Interviewer: What surface does this nanobody cover?

Designer: A helix end and the adjoining loop and strand on domain 2 of a Lentzea family 20 glycosyl hydrolase. All the structures and binding outcomes here are computed, not measured.

Interviewer: The target sequence is: MAVRRHDKEPRRRTGQFLLCKGMDIRTIGNAGEAAKLLRRHVHEETGIVLGNSPDGVVMVTHEPAMRGLGEDGYALLVSPNAIMLRAATPAGLLHGVEQLRRLLSPGGRVPAVDLTHLTAPAVAPAWM

The starting nanobody, numbered sequentially along its chain, is: EVQLVESGGGLVQAGGSLRLSCVASGITVSTSFLAWYRQPPGNERDWVATIYGDDTSYADSVKGRFTVSRDNAKNTLYLQMNSLEPEDTATYYCWDNWNKIWGQGTLVTVSS

Here is the predicted structure of the unmutated complex.
Amino acid sequence: MAVRRHDKEPRRRTGQFLLCKGMDIRTIGNAGEAAKLLRRHVHEETGIVLGNSPDGVVMVTHEPAMRGLGEDGYALLVSPNAIMLRAATPAGLLHGVEQLRRLLSPGGRVPAVDLTHLTAPAVAPAWM
Amino acid sequence: EVQLVESGGGLVQAGGSLRLSCVASGITVSTSFLAWYRQPPGNERDWVATIYGDDTSYADSVKGRFTVSRDNAKNTLYLQMNSLEPEDTATYYCWDNWNKIWGQGTLVTVSS
């Protein structure tokens, strides 16, 4: 069942990002496994093969300094111009990739979102 | 089991209106990520409209003429189509983005 894919379009000014043929993933830090999974999900859902480039508008960043997210947490920002996935750990990045798969629509559309997923502590201290 | 069943298609003259329905089971429409797509004869399926949370969005070709909405009590997604044009002729599909499931489609034919 074919859904229209876009080879190249102007950036959208609405509340969604449109994945297009020729777009690339940019990775920073230990993000290679997350990028591989993301590329697979995009291909499976849309038929689009994302490349790799330091100029890519789909950014996957391993950012250990984001300690407030916790071990499995991530921050996902989708704007009309870019997708930015950040996490303190490779595991957090993988969870963010799965959330992005849930948001991904046929034809490569992703709604604009600003999501933060935090890892909750197992037991809250009583003084909290 | 998730199921989406579209209805409301038919033959209408240009300038007319139709409302399509997509009755869902196995999901809760109010918290779902749902969309309408259409497939014109001999063409690929094109995006029409999306509803996700409180946000709606529309393809440029239908803005101002089509409105997507929900009825949570009936667990139903609607597409109100006004000022129909022959170019709107297509099979219209309901799509559940989280479960990756299509409905069977409902045919809309707009005559001159």

How do they meet?

Designer: The binder's Phe33 and Tyr52 lie against the target's Leu103 and Pro111, while its Tyr37, Trp95 and Trp102 surround target Pro106. From CDR3, Asn97 and Lys100 hydrogen-bond to the target backbone, and Trp98 leans on target Arg102.

Interviewer: If the design acquires K100W, which way does binding move?

Designer: Sharply downward, by prediction. Lys100 donates hydrogen bonds to the backbone of target Arg101 and Leu104. A rigid indole probably cannot replace that flexible, charged donor, and no reliable pose emerges.

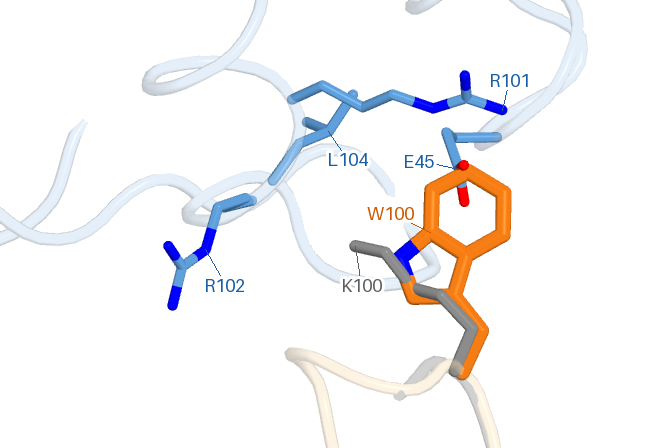
K100W near target Glu45, Arg101 and Leu104, with the old side chain gray, the new one orange and target residues blue. The close-ups each come from a single predicted structure, whose polar contacts are dashed; a bond that most other predictions lack is treated as absent in the text.

Interviewer: How would you classify F33Y/W95F/W98H?

Designer: Neutral, as modelled. Tyr33 adds a hydrogen bond to the target's Leu103 backbone, His98 adds one to Arg102, and Phe95 still covers Pro106. Salt bridges appear, but binder Tyr37 and Asn97 each lose a hydrogen bond, and binder Lys63 nears the like-charged target Arg13. Gains and losses may cancel.

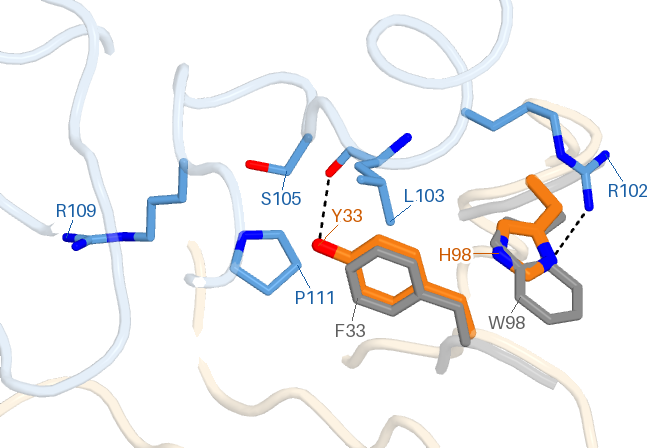
F33Y and W98H beside target Arg102, Leu103 and Pro111.

Interviewer: Is W95Y/K100N expected to strengthen or weaken binding?

Designer: It is expected to weaken it greatly. The mutant finds no dependable placement. Asparagine may be too short for Lys100's backbone bonds, though the ring against target Pro106 changes too.

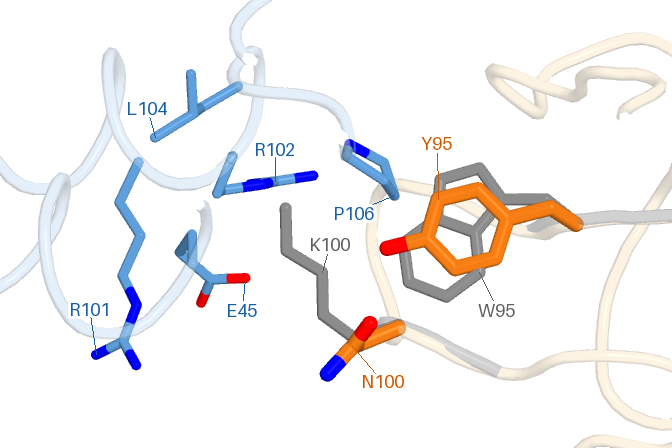
W95Y and K100N near target Arg101, Leu104 and Pro106.

Interviewer: Where would F33S/S57I take binding?

Designer: Far down in the prediction, with no settled pose. Serine gives up the CDR1 ring that covers target Leu103 and Pro111. That seems likelier to matter than replacing Ser57, which only grazes target Gln16, but the edits aren't separated.

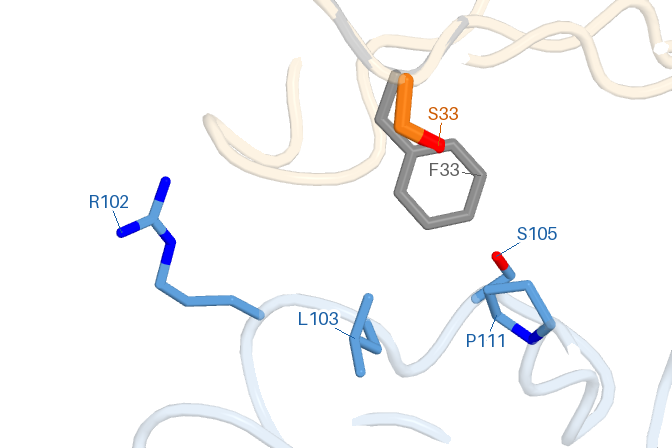
F33S beside target Leu103 and Pro111.

Interviewer: Is T31N enhancing, neutral or detrimental?

Designer: Enhancing, as computed, so it becomes the best design so far. Neither residue at this CDR1 position keeps steady contact with the target. Binder Trp98 newly reaches target Leu103, so the effect may be indirect, but the contacts don't show how.

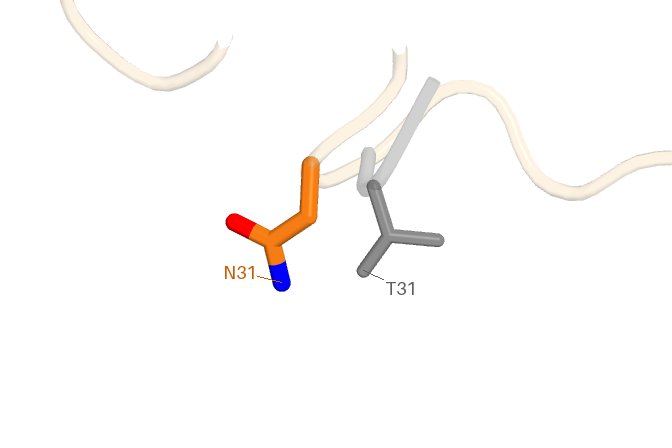
T31N, with no target residue close enough to draw.

Interviewer: Building on that, should F33Y/Y52R/S57H raise or lower affinity?

Designer: It is expected to lower it. Tyr33 and His57 hydrogen-bond to the backbone of target Leu103 and Thr14, respectively, and the pose shifts. But Tyr52 now rests on target Pro111 and Val113, whereas Arg52 only brushes Leu103 and Val113. A charged side chain may suit that nonpolar patch poorly.

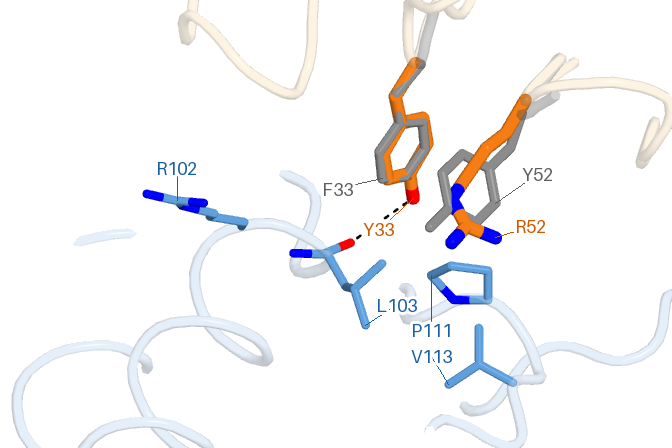
F33Y and Y52R near target Leu103, Pro111 and Val113.

Interviewer: Suppose the best design so far acquires K100L. Which way then?

Designer: Steeply downward, the prediction says, without a trustworthy pose. Lys100 here bonds to the backbone of target Arg101, Arg102 and Leu104, and leucine's side chain has no donor. Helix ends expose carbonyl oxygens, which plausibly favor lysine's positive tip.

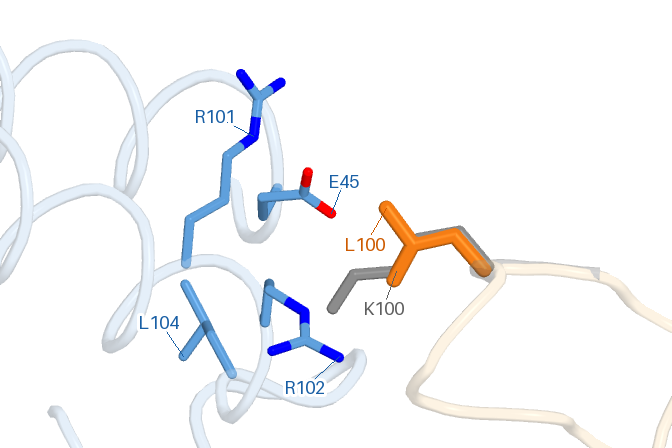
K100L near target Arg101, Arg102 and Leu104.

Interviewer: How do you classify S57D?

Designer: Detrimental, as modelled. In CDR2, serine's glancing contact with target Gln16 becomes a hydrogen bond, so the contacts don't explain the decline. Possibly the bond fails to repay stripping water from a carboxylate.

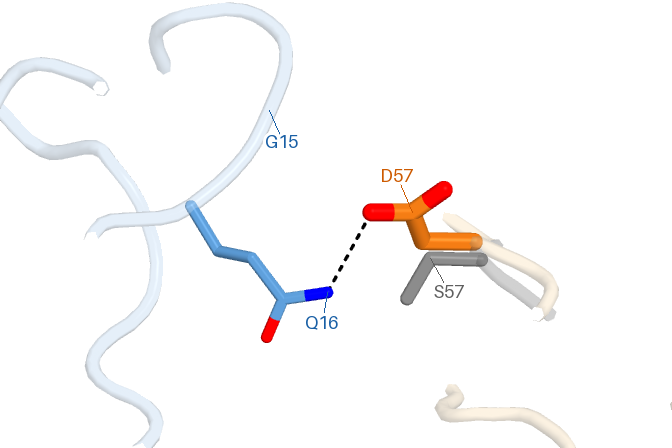
S57D beside target Gly15 and Gln16.

Interviewer: Is W98P expected to help or hurt?

Designer: It is expected to hurt badly, and the complex is left uncertain. Proline removes the broad ring lying against target Arg102 and Leu103. It may also distort CDR3 right beside Asn97.

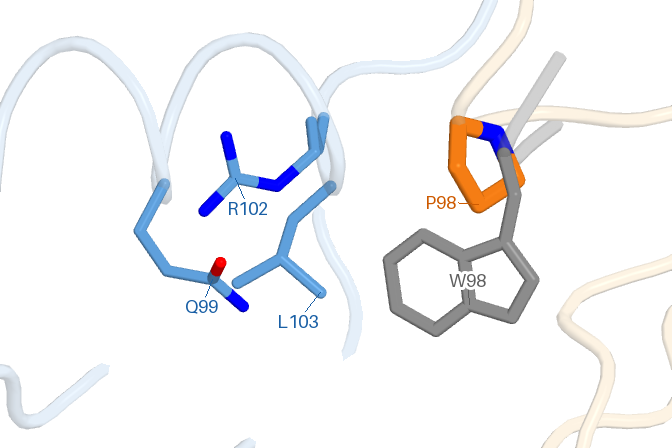
W98P beside target Arg102 and Leu103.

Interviewer: With Y52F/D55Y, where does binding go?

Designer: Well downward, by prediction, with no reliable pose. Position 52 loses only a hydroxyl near target Pro111 and Val113, while a bulky ring replaces the acidic Asp55 next to target Arg12. This mutant cannot tell us which matters.

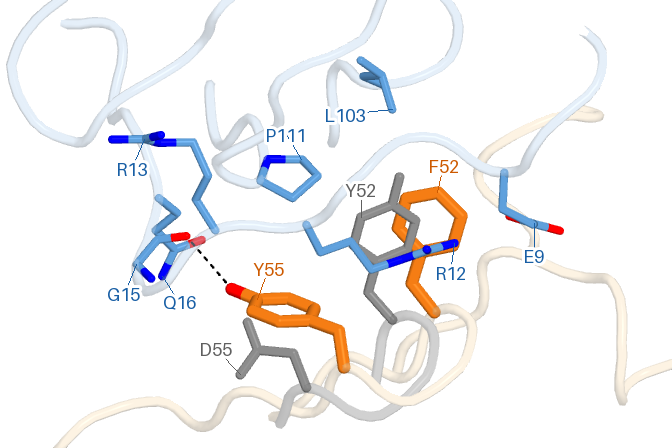
Y52F and D55Y near target Arg12, Leu103 and Pro111.

Interviewer: What class does F33L fall into?

Designer: Strongly detrimental, as computed. Leucine stays hydrophobic but lacks the flat face that Phe33 offers target Leu103 and Pro111. No convincing pose appears, so greasiness alone seems insufficient.

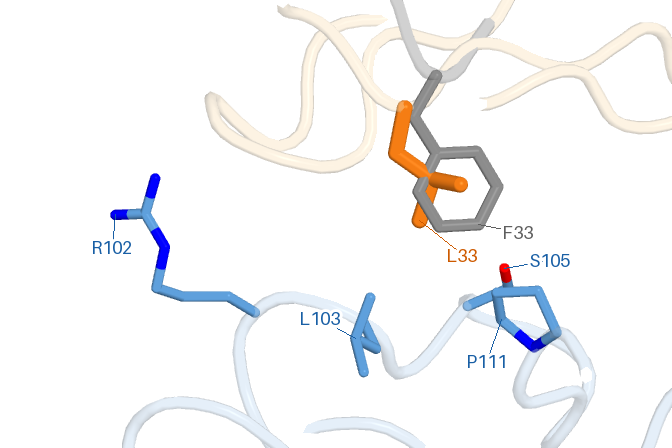
F33L beside target Leu103 and Pro111.

Interviewer: Should F33M enhance or reduce affinity?

Designer: It is expected to reduce it greatly, again without a dependable pose. Methionine is flexible and nonpolar, but with these neighbors it apparently cannot stand in for the ring on target Leu103 and Pro111.

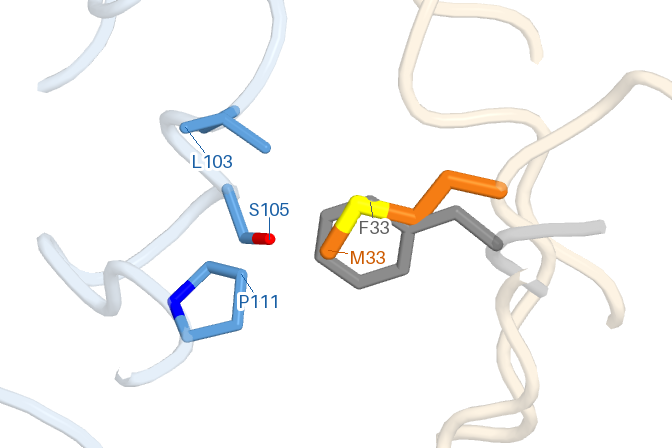
F33M near target Leu103, Ser105 and Pro111.

Interviewer: If we add G53D/D55E/N97D, which way does binding move?

Designer: Far downward in the model, which cannot place the binder reliably. Asn97 bonds to target Ser105 and the backbone of Arg102, Leu103 and Leu104. Aspartate lacks its donor group and could repel carbonyls. The CDR2 edits near target Arg12 may contribute too.

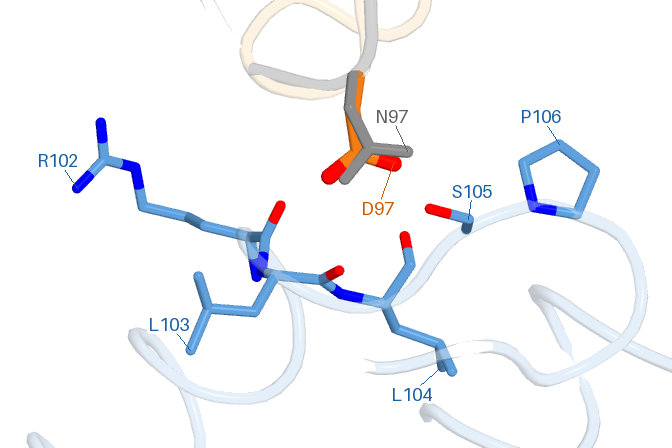
N97D beside the target stretch from Arg102 to Pro106.

Interviewer: And your classification of G53D/N97V?

Designer: Heavily detrimental, by prediction, with the pose unresolved. Valine's side chain cannot make Asn97's hydrogen bonds. However, both mutants at 97 also replace Gly53, which skims target Arg12, so losing that glycine could be responsible.

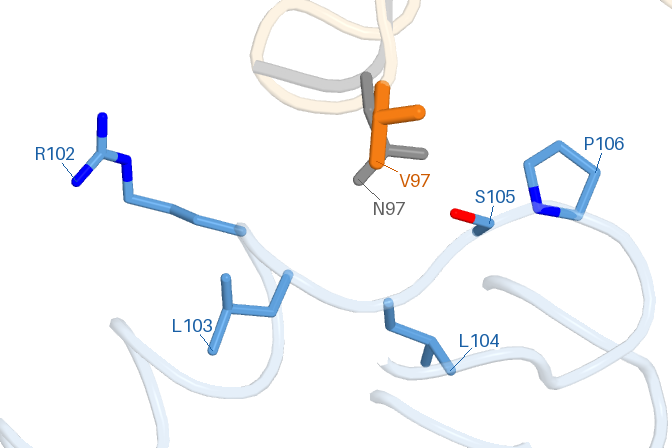
N97V near target Arg102, Leu103, Leu104 and Ser105.

Interviewer: Is F33I expected to strengthen or weaken binding?

Designer: It is expected to weaken it severely, leaving no credible pose. Isoleucine branches close to the backbone and probably covers target Leu103 and Pro111 less well than Phe33.

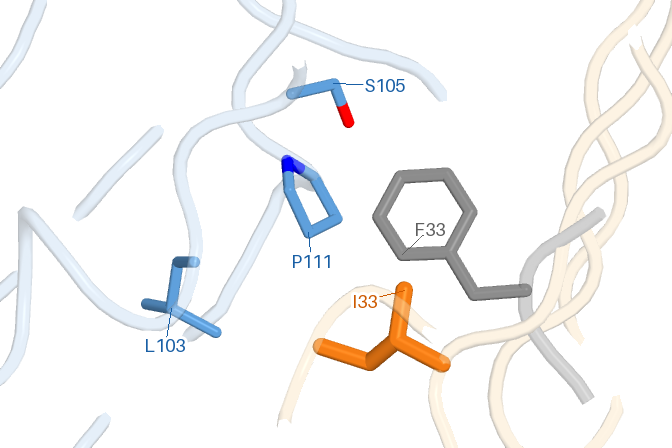
F33I beside target Leu103 and Pro111.

Interviewer: Where would Y52F/W98F move binding?

Designer: Strongly upward, by prediction, making this the best design so far. Phe52 keeps target Pro111 and trades Val113 for Leu103 and Trp127. Phe98 keeps Arg102 and trades Leu103 for Trp127. Binder Lys100 gains a salt bridge to target Glu45, though Tyr37 and Asn97 each lose a backbone hydrogen bond. The smaller, less polar rings may accommodate Trp127 together, but neither edit is tested alone.

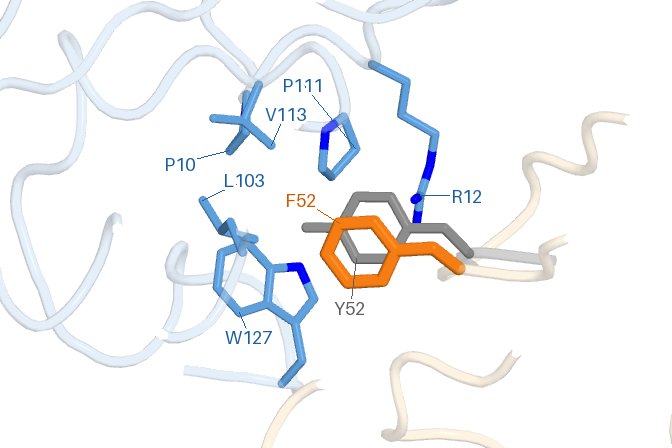
Y52F among target Leu103, Pro111, Val113 and Trp127.

Interviewer: On that design, is T28N/F33M/D55S enhancing, neutral or detrimental?

Designer: Enhancing, as modelled, so it is carried forward. Met33 keeps the contacts with target Leu103 and Pro111, and binder Asn97 regains its bond to the Leu103 backbone. Positions 28 and 55 have no steady target contact before or after. Since F33M alone fares poorly in the earlier design, its neighbors probably decide whether it fits. No single edit can take the credit.

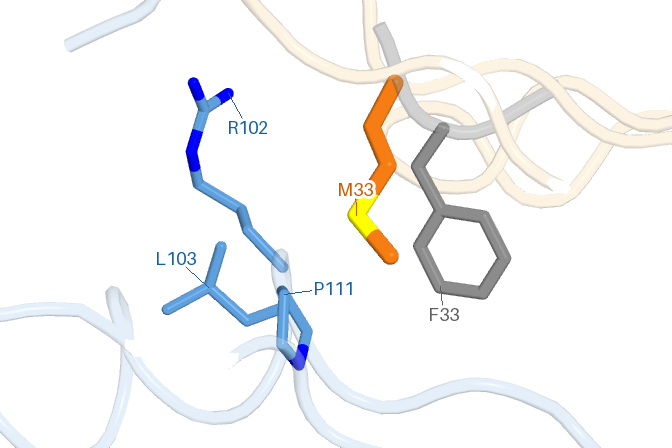
F33M near target Arg102, Leu103 and Pro111.

Interviewer: Which design comes out best overall?

Designer: That one, carrying T28N/T31N/F33M/Y52F/D55S/W98F. It has a confidently modelled interface and is predicted to bind far better than the start.

Its sequence is: EVQLVESGGGLVQAGGSLRLSCVASGINVSNSMLAWYRQPPGNERDWVATIFGDSTSYADSVKGRFTVSRDNAKNTLYLQMNSLEPEDTATYYCWDNFNKIWGQGTLVTVSS

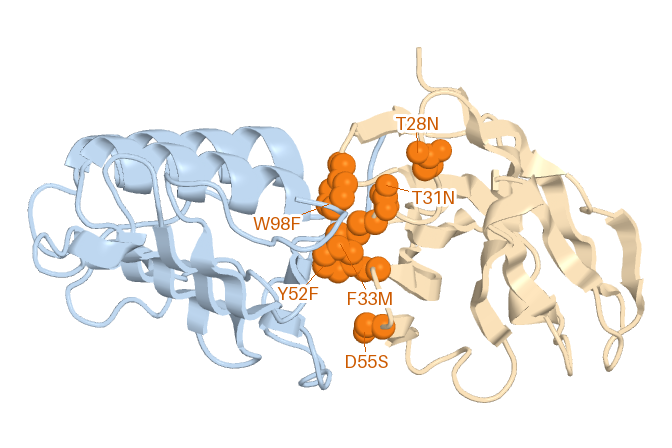
The final complex, with the target pale blue, the binder pale orange and side chains that differ from the start as orange spheres.

Interviewer: So what does this target want from a binder?

Designer: The predictions favor hydrogen-bond donors at the target's helix end, from Arg101 to Leu104, supplied by binder Asn97 and Lys100. They favor nonpolar cover over target Leu103, Pro111 and Trp127, with phenylalanines at binder 52 and 98. Position 33 suits an aromatic ring, with methionine succeeding only alongside the later edits.

Around that core, binder Tyr37 and Trp95 cover target Pro106, and Trp47 lies against Arg109. The framework also meets the target's N-terminal stretch, where binder Asp46 and Asp60 form salt bridges with Arg4 and Arg11, respectively.

The predictions discourage replacing Lys100, or putting proline at 98, aspartate at 57, or leucine or isoleucine at 33. Less certainly, because other edits accompany them, they disfavor serine at 33, arginine at 52, tyrosine at 55, and replacing Gly53 or Asn97. An extra hydrogen bond does not by itself guarantee better predicted binding.